The target is a four helix bundle protein from Sandaracinus amylolyticus.

Target sequence: MSGNEGVLDVEVVAERAVARLGENAERLRTRSRWLADQVERAAGSLLLNLGEQRHNARGNRRLRLETAAGSASELRSALRFARLYRHLDAAVCEEIDRDLDRVLAMIWRMRRRCGA

Starting binder: MSEIEEAKELTKELVELLKETDGDADKEERKEMFRLQKKIGKIARRNRDDEEVEELEKEQFKALVKYMRKMFERGGFGSSEEEEEIEEEVEEEE

A model of the two together, with the target as the first chain:
């Protein structure tokens, strides 16, 4: 393990969260089709924009991070609904929410580094 | 008042609270949000096939998303454990 790999990358944390959502996608869709549609769209947008900001070093990086943050916030909202309405197990929702909270913290710091 | 009419009134209260707090709710406001959400959730589960209930859920979701996005813009993240504590306190009061 190199000295640069002691801290997880924002994409790694986001991919872990989305993978857990994917493992629960059928269960969620069975219980709430509209919410599952929102989750699927937001999860795709999160990963797409986190990936694109890495490749868009100029001009668009801040916008990509803002869009990713919006998607992560939407996923957190959806997880709150899924927990409260019992569409998914509370423990599953809480685990994913903790990862998304961490993603948002990372995005916030990254966005600040893209300039004032 | 029917359950559906009650859910409409509770949703209105919740949406207004989410809008008024604008991503910066204090502890008591977060407790009230949770109380409203619990009441609405019970009605929604009993009425899952009702189109009006689904529309109320979407209205709540839209308002919650705006709240959560604003909370992020204010630097308010790292709240998962605080939300669990709030919920435990409300349940203990009841």

Every structure here is predicted, and every binding outcome is inferred from those structures rather than measured.

## Candidate 1

What does Gly41→Ala/Phe72→Trp do in binder helices 2 and 3?

It is predicted to strengthen binding, and becomes the parent sequence. Trp72 keeps phenylalanine's contacts with target Ala69, Leu104 and Trp108, adds Ile107 and Arg111, and hydrogen-bonds to the Leu104 backbone. Ala41 places a methyl against target Leu84 and Tyr85. Fuller packing probably helps, though neither mutation is tested alone.

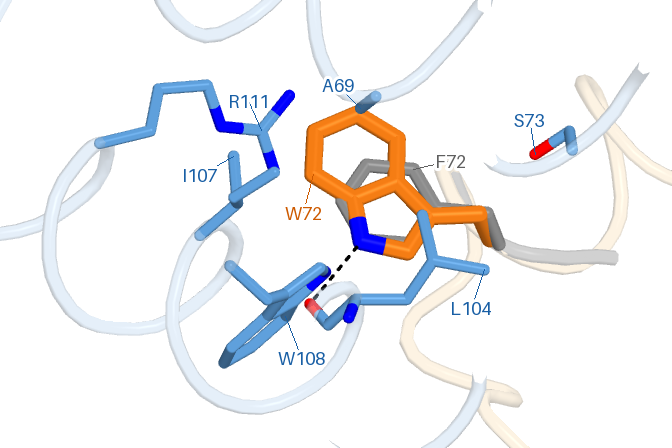
Phe72→Trp, with the old side chain gray, the new one orange, and target residues including Leu104, Ile107 and Trp108 blue. Throughout, dashed lines are the polar contacts of just the one model drawn; a bond that most other predictions lack is treated as absent in the text.

## Candidate 2

How does Ala41→Gly/Glu57→Phe/Gln60→His/Arg69→Ser, mostly in helix 3, fare?

Predicted binding is weaker. Phe57 reaches target Trp34 and Phe81 as well as Tyr85, and His60 stays against Phe81. However, Gly41 gives up alanine's packing, and Ser69 loses arginine's bonds to target Gly70 and Glu74. The added aromatic contact apparently cannot offset the other changes.

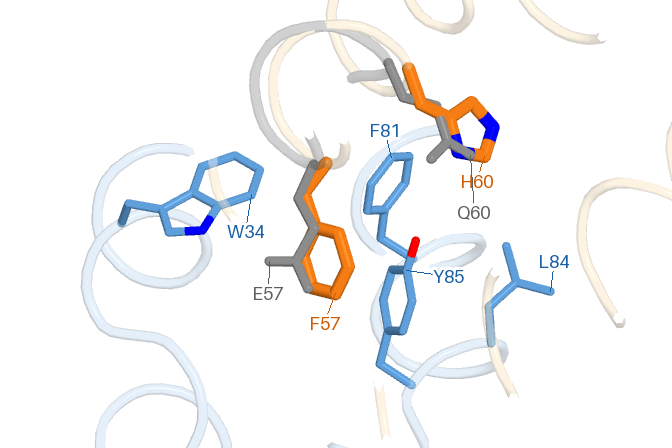
Glu57→Phe/Gln60→His beside target Trp34, Phe81, Leu84 and Tyr85.

## Candidate 3

What follows from Glu57→Leu/Gln60→Phe/Phe61→Tyr/Arg69→Ser along helix 3?

The set is predicted to diminish binding. Leu57 and Phe60 lie against target Phe81, while Tyr61 keeps most of phenylalanine's contacts and hydrogen-bonds to the target's Glu74 backbone. Ser69 again drops the Glu74 salt bridge, but the cause is not isolated.

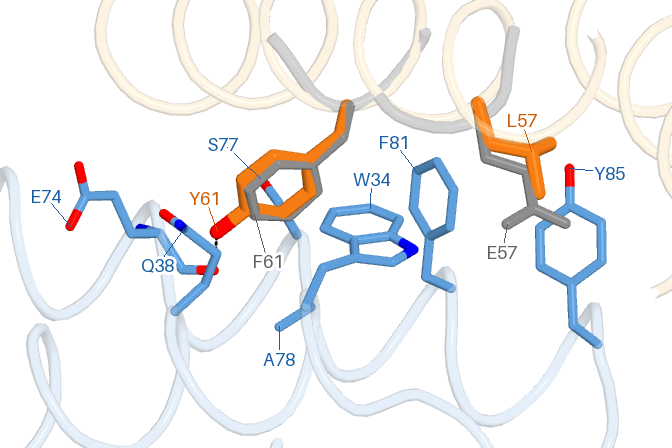
Phe61→Tyr/Glu57→Leu near target Trp34, Glu74, Phe81 and Tyr85.

## Candidate 4

Does Glu81→Asp/Glu88→Lys in helix 4 matter?

Predicted binding is about the same, so the parent sequence stays. Neither position holds a lasting target contact before or after, which may be why even a charge reversal is tolerated.

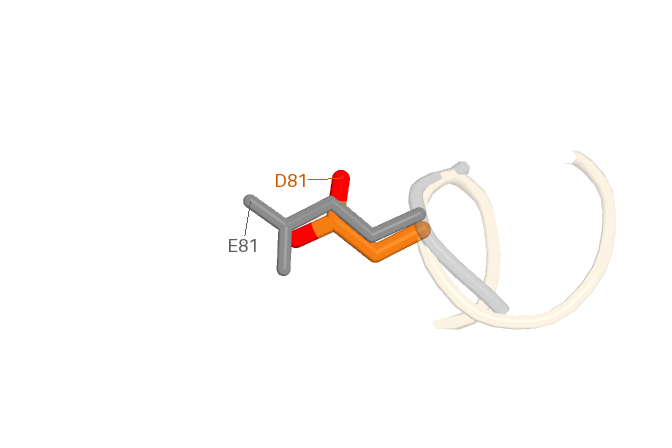
Glu81→Asp, with no target residue near enough to draw.

## Candidate 5

What happens with Gln37→Tyr/Gly75→Trp?

Predicted binding is much weaker. In helix 2, Tyr37 still meets target Leu84 but loses glutamine's hydrogen bond to Arg80. Trp75, like glycine, only grazes target Trp108. The loop after helix 3 may need glycine's flexibility, although the contacts cannot establish that.

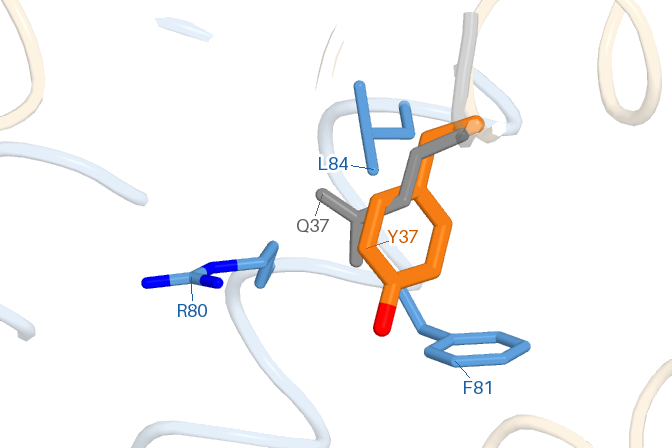
Gln37→Tyr beside target Arg80, Phe81 and Leu84.

## Candidate 6

How does Ala41→Met/Glu54→Arg/Glu57→Leu/Met68→Gln compare with the parent sequence?

It is predicted to weaken binding greatly. Met41 and Arg54 keep their predecessors' partners, and Leu57 adds target Phe81. Further along helix 3, Gln68 loses methionine's packing against target Arg76, and binder Leu64 and Arg69 also shed contacts, suggesting a poorly seated helix.

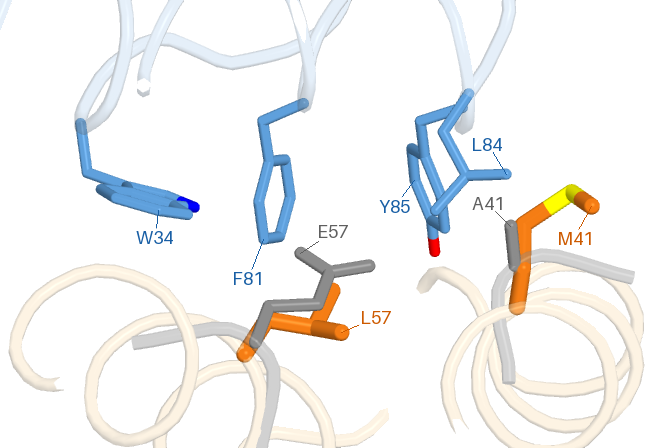
Glu57→Leu/Ala41→Met with target Trp34, Phe81, Leu84 and Tyr85.

## Candidate 7

What is the effect of Ala44→Val/Arg45→Met in helix 2?

Predicted binding hardly changes, and the pair is not kept. Both positions still touch target Tyr85. Met45 gives up a hydrogen bond to the target's Leu84 backbone but removes a positive charge near target Arg86, so the effects may cancel.

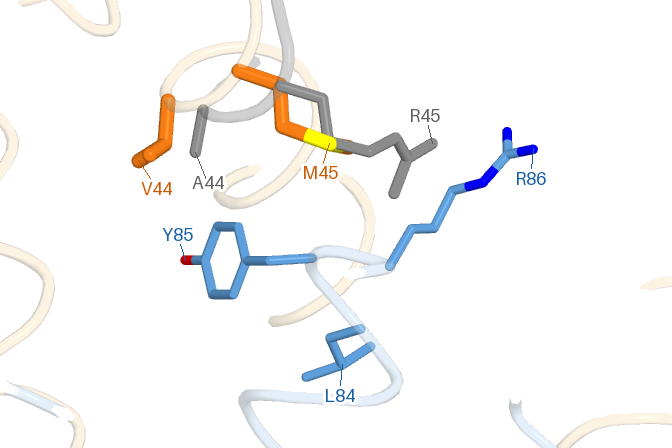
Arg45→Met/Ala44→Val beside target Leu84, Tyr85 and Arg86.

## Candidate 8

What about Leu64→Ile/Met71→Pro/Glu73→Arg/Gly78→Ser, in helix 3 and the following loop?

These mutations are predicted to diminish binding. Ile64 retains target Phe81 but loses Ser77 and Arg80, and proline probably distorts the helix. Such costs may outweigh Arg73's packing against target Trp108 and Ser78's backbone hydrogen bond to target Arg76.

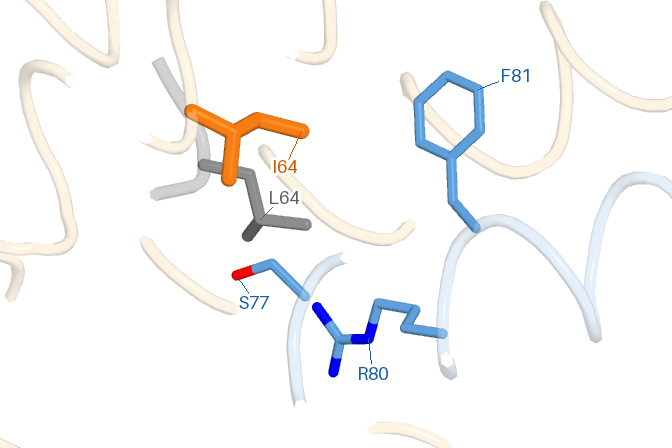
Leu64→Ile with target Ser77, Arg80 and Phe81.

## Candidate 9

Does Arg45→Tyr/Arg48→Ser/Gln60→Trp/Met71→Trp shift the prediction?

Predicted binding stays about level, and the parent sequence stands. Trp60 extends from target Phe81 to Leu84 and Tyr85, but Tyr45 and loop residue Ser48 leave the interface, and Trp71 merely brushes target Arg76. Binder Leu64 also loses packing, perhaps balancing the gain.

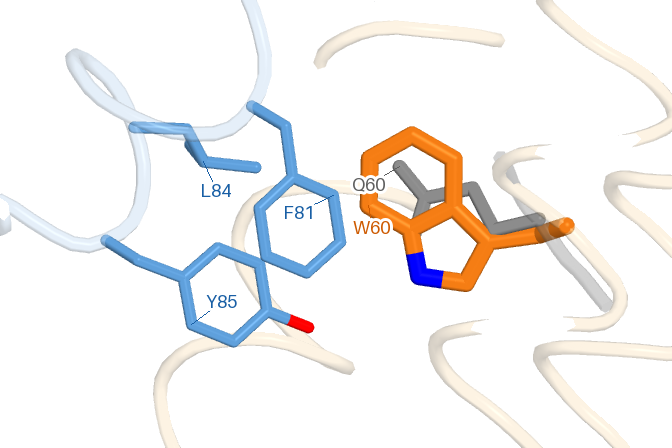
Gln60→Trp beside target Phe81, Leu84 and Tyr85.

## Candidate 10

What comes of Gln37→Leu/Phe77→Gly/Glu87→Leu/Glu88→Lys?

It is predicted to boost binding, and all four mutations enter the parent sequence. Leu37 trades a hydrogen bond to target Arg80 for packing across Phe81, Leu84 and Tyr85. In helix 4, Leu87 replaces a salt bridge to target Arg83 with packing against Arg80, Arg83 and Leu84. Loop residue Gly77 loses target Ala105 and Trp108, and Lys88 scarcely reaches the target. Nonpolar cover around target Leu84 is the likeliest benefit, though it is not isolated.

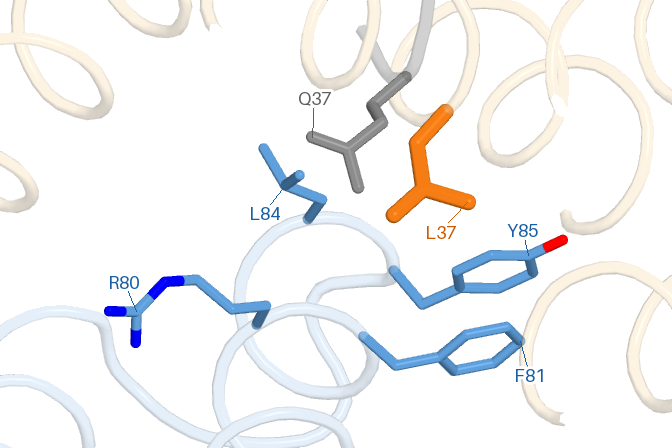
Gln37→Leu with target Arg80, Phe81, Leu84 and Tyr85.

## Candidate 11

How does Glu54→Gln/Glu57→Gly/Glu83→Arg/Glu91→His fare in helices 3 and 4?

Predicted binding is far weaker. Gln54 and Gly57 largely release target Trp34, and Gly57 also releases Phe81 and Tyr85. Arg83 pairs with target Asp101 instead of Arg80, and His91 with target Glu94 instead of Arg83. Lost packing and a displaced helix 4 may both contribute.

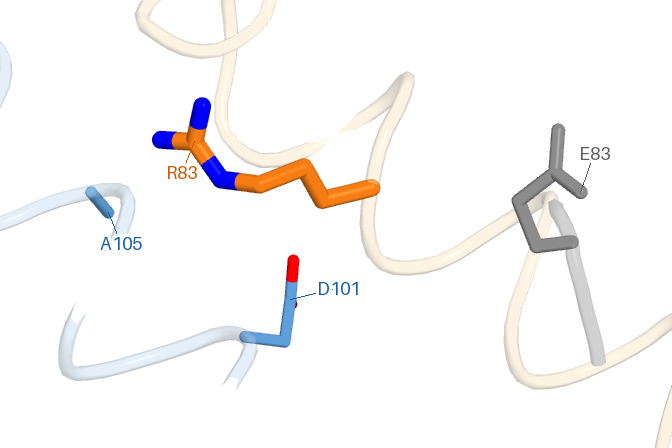
Glu83→Arg near target Asp101 and Ala105, with the old binder laid onto the new pose.

## Candidate 12

What does Leu37→Gln/Met68→Tyr/Trp72→Phe/Leu87→Glu do?

The combination is predicted to weaken binding. Gln37 and Glu87 restore polar bonds at the expense of leucine packing, and Phe72 loses target Ile107 and the Leu104 hydrogen bond. These reversions plausibly undo earlier gains, although Tyr68 also exchanges target Ser77 for Arg80.

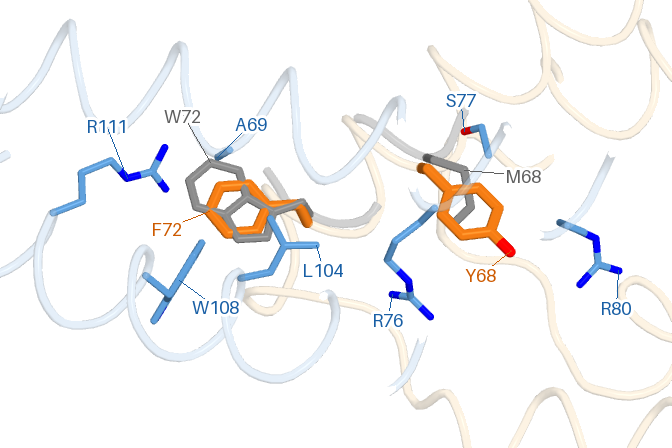
Trp72→Phe/Met68→Tyr near target Arg76, Arg80, Leu104 and Trp108.

## Candidate 13

Where does Glu57→Ile/Trp72→Ile/Gly76→Val/Leu87→Trp lead?

It leads to much weaker predicted binding. Ile57 and Trp87 keep the same packing partners, although the hydrogen bond to target Trp34 goes, and Val76 in the loop makes no stable contact. Ile72 loses target Ile107, Trp108, Arg111 and the Leu104 hydrogen bond, suggesting it is a poor substitute for a broad indole ring.

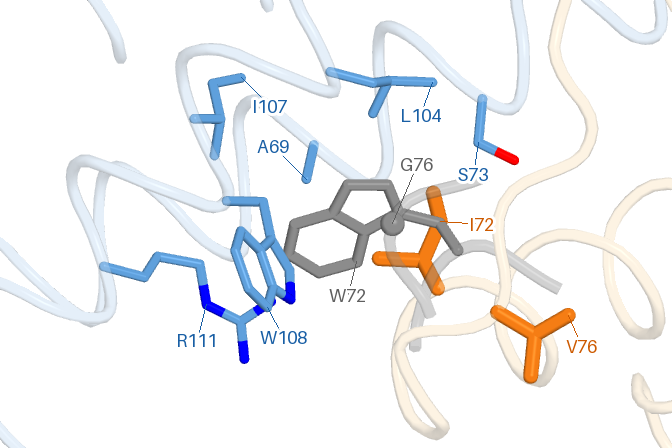
Trp72→Ile/Gly76→Val near target Leu104, Ile107, Trp108 and Arg111.

## Candidate 14

What results from Arg69→Asn/Lys88→Glu?

Predicted binding is essentially unchanged, and neither mutation is kept. Asn69 replaces bonds to target Gly70 and Glu74 with a hydrogen bond to Ser73, while Glu88 remains peripheral. The salt bridge thus seems dispensable, at least when another polar contact replaces it.

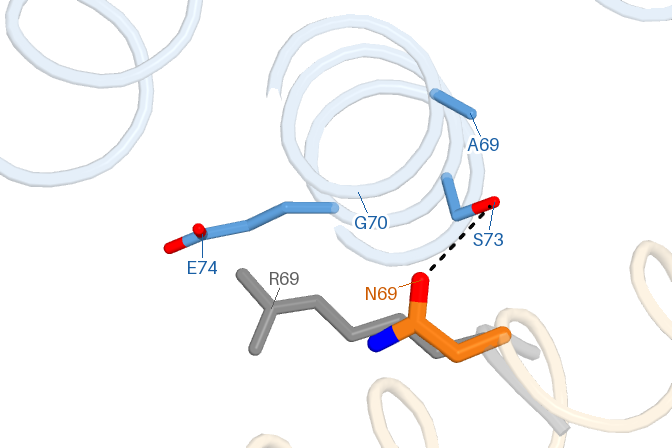
Arg69→Asn beside target Gly70, Ser73 and Glu74.

## Candidate 15

How does the binder respond to Ala41→Glu/Glu91→Arg?

Its predicted binding is weaker. Glu41 puts a charge against target Leu84 and Tyr85, a largely nonpolar patch. Arg91 loses glutamate's packing and salt bridge with target Arg83, which may now repel it. Either mutation could be responsible.

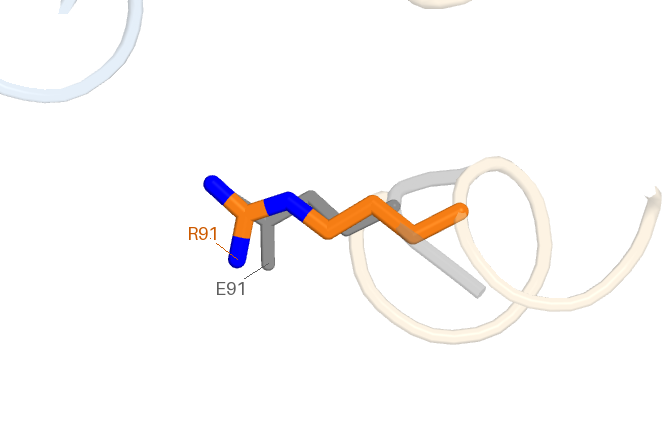
Glu91→Arg, with the old binder laid onto the new pose and no target residue near enough to draw.

## Candidate 16

What happens with Gln60→Tyr/Phe61→Met/Leu64→Thr/Glu83→Gln?

Together they are predicted to diminish binding. Met61 loses phenylalanine's contacts with target Leu35, Gln38 and Glu74, and Gln83 reduces the salt bridge with target Arg80 to a hydrogen bond. Tyr60 swaps a bond to target Tyr85 for packing against Phe81, while Thr64 retains target Ser77. Several losses probably add up.

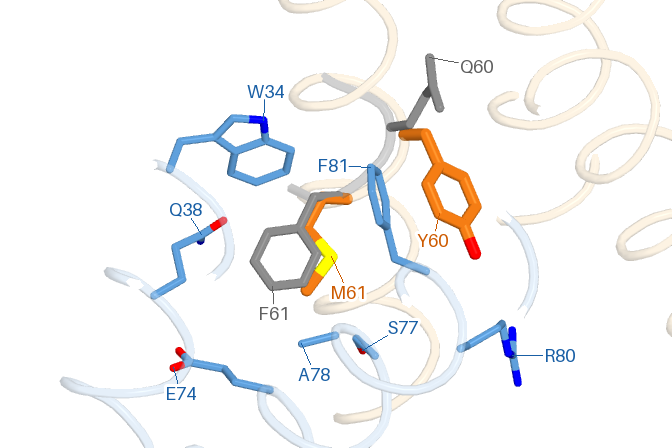
Phe61→Met/Gln60→Tyr near target Trp34, Gln38, Glu74 and Phe81.

## Candidate 17

Does Phe61→Tyr/Leu87→Met make a difference?

Predicted binding holds about steady, leaving the parent sequence in place. Tyr61 occupies much the same site, losing target Phe81 but hydrogen-bonding to the Glu74 backbone. Met87 keeps target Arg80 and Arg83, though not Leu84. Both seem to preserve enough of the original chemistry.

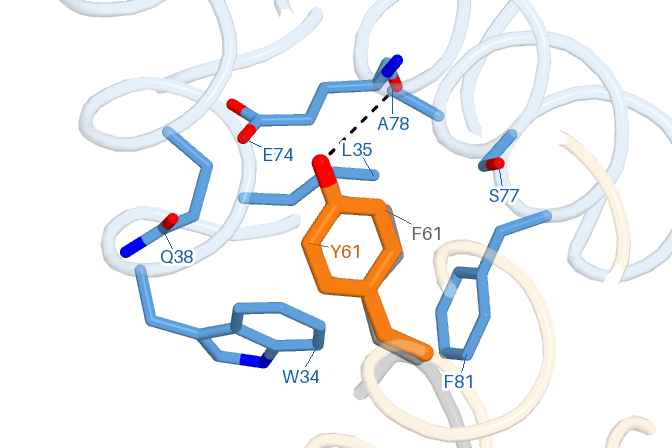
Phe61→Tyr among target Trp34, Leu35, Gln38, Glu74 and Phe81.

## Candidate 18

What is the effect of Met68→Asp/Ser80→Ala?

Little changes in predicted binding, and the pair is set aside. Asp68 replaces packing against target Arg76 and Ser77 with a possibly compensating hydrogen bond to Ser77. In helix 4, Ala80 loses serine's side-chain bond to target Asp101 but keeps the backbone bond and the packing.

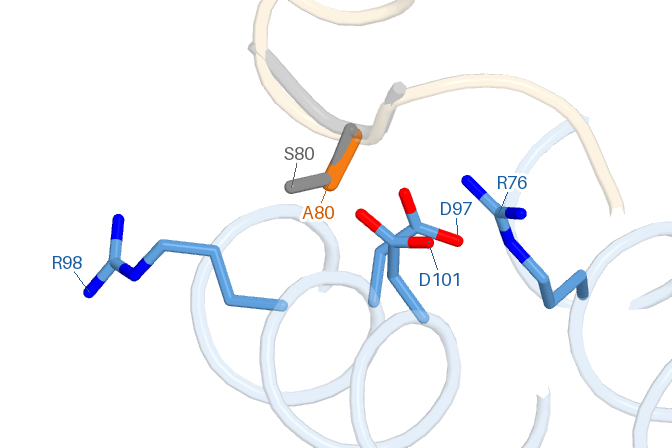
Ser80→Ala with target Arg76, Asp97, Arg98 and Asp101.

## Candidate 19

How does Leu37→Phe/Ser79→Pro compare?

Predicted binding is similar, so the parent sequence remains. Phe37 loses target Tyr85 but still covers Phe81 and Leu84, which apparently suffices. In the loop, Pro79 makes only glancing contact, as serine does.

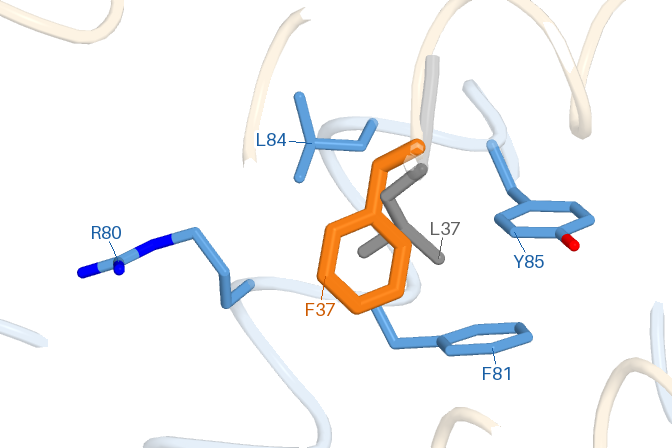
Leu37→Phe beside target Arg80, Phe81, Leu84 and Tyr85.

## What this target wants

The best design is candidate 10, carrying Gln37→Leu/Gly41→Ala/Phe72→Trp/Phe77→Gly/Glu87→Leu/Glu88→Lys. Its predicted binding is much stronger than the starting binder's, and its interface is modelled with confidence.

Final binder: MSEIEEAKELTKELVELLKETDGDADKEERKEMFRLLKKIAKIARRNRDDEEVEELEKEQFKALVKYMRKMWERGGGGSSEEEEEILKEVEEEE

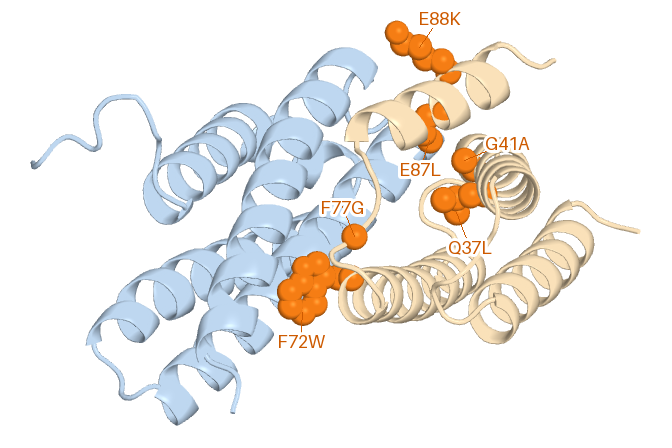
The final complex, with the target pale blue, the binder pale orange, and side chains that differ from the start as orange spheres.

The predictions favor two aromatic anchors on binder helix 3: phenylalanine or tyrosine at 61, against target Trp34, Leu35 and Ala78, and tryptophan at 72, against target Leu104, Ile107 and Trp108. Along the target's Arg80 to Tyr85 stretch, they favor nonpolar binder residues: leucine or phenylalanine at 37, alanine at 41, and leucine or methionine at 87. They also favor keeping binder Glu57 beside target Trp34, and binder Glu83 and Glu91 opposite target Arg80 and Arg83.

Because the mutations come in groups, the warnings are inferences. In the binder, avoid shrinking Trp72, putting a charge at 41, placing positive residues at 83 or 91, introducing glycine or proline into helix 3, and crowding the loop at Gly75 and Gly76.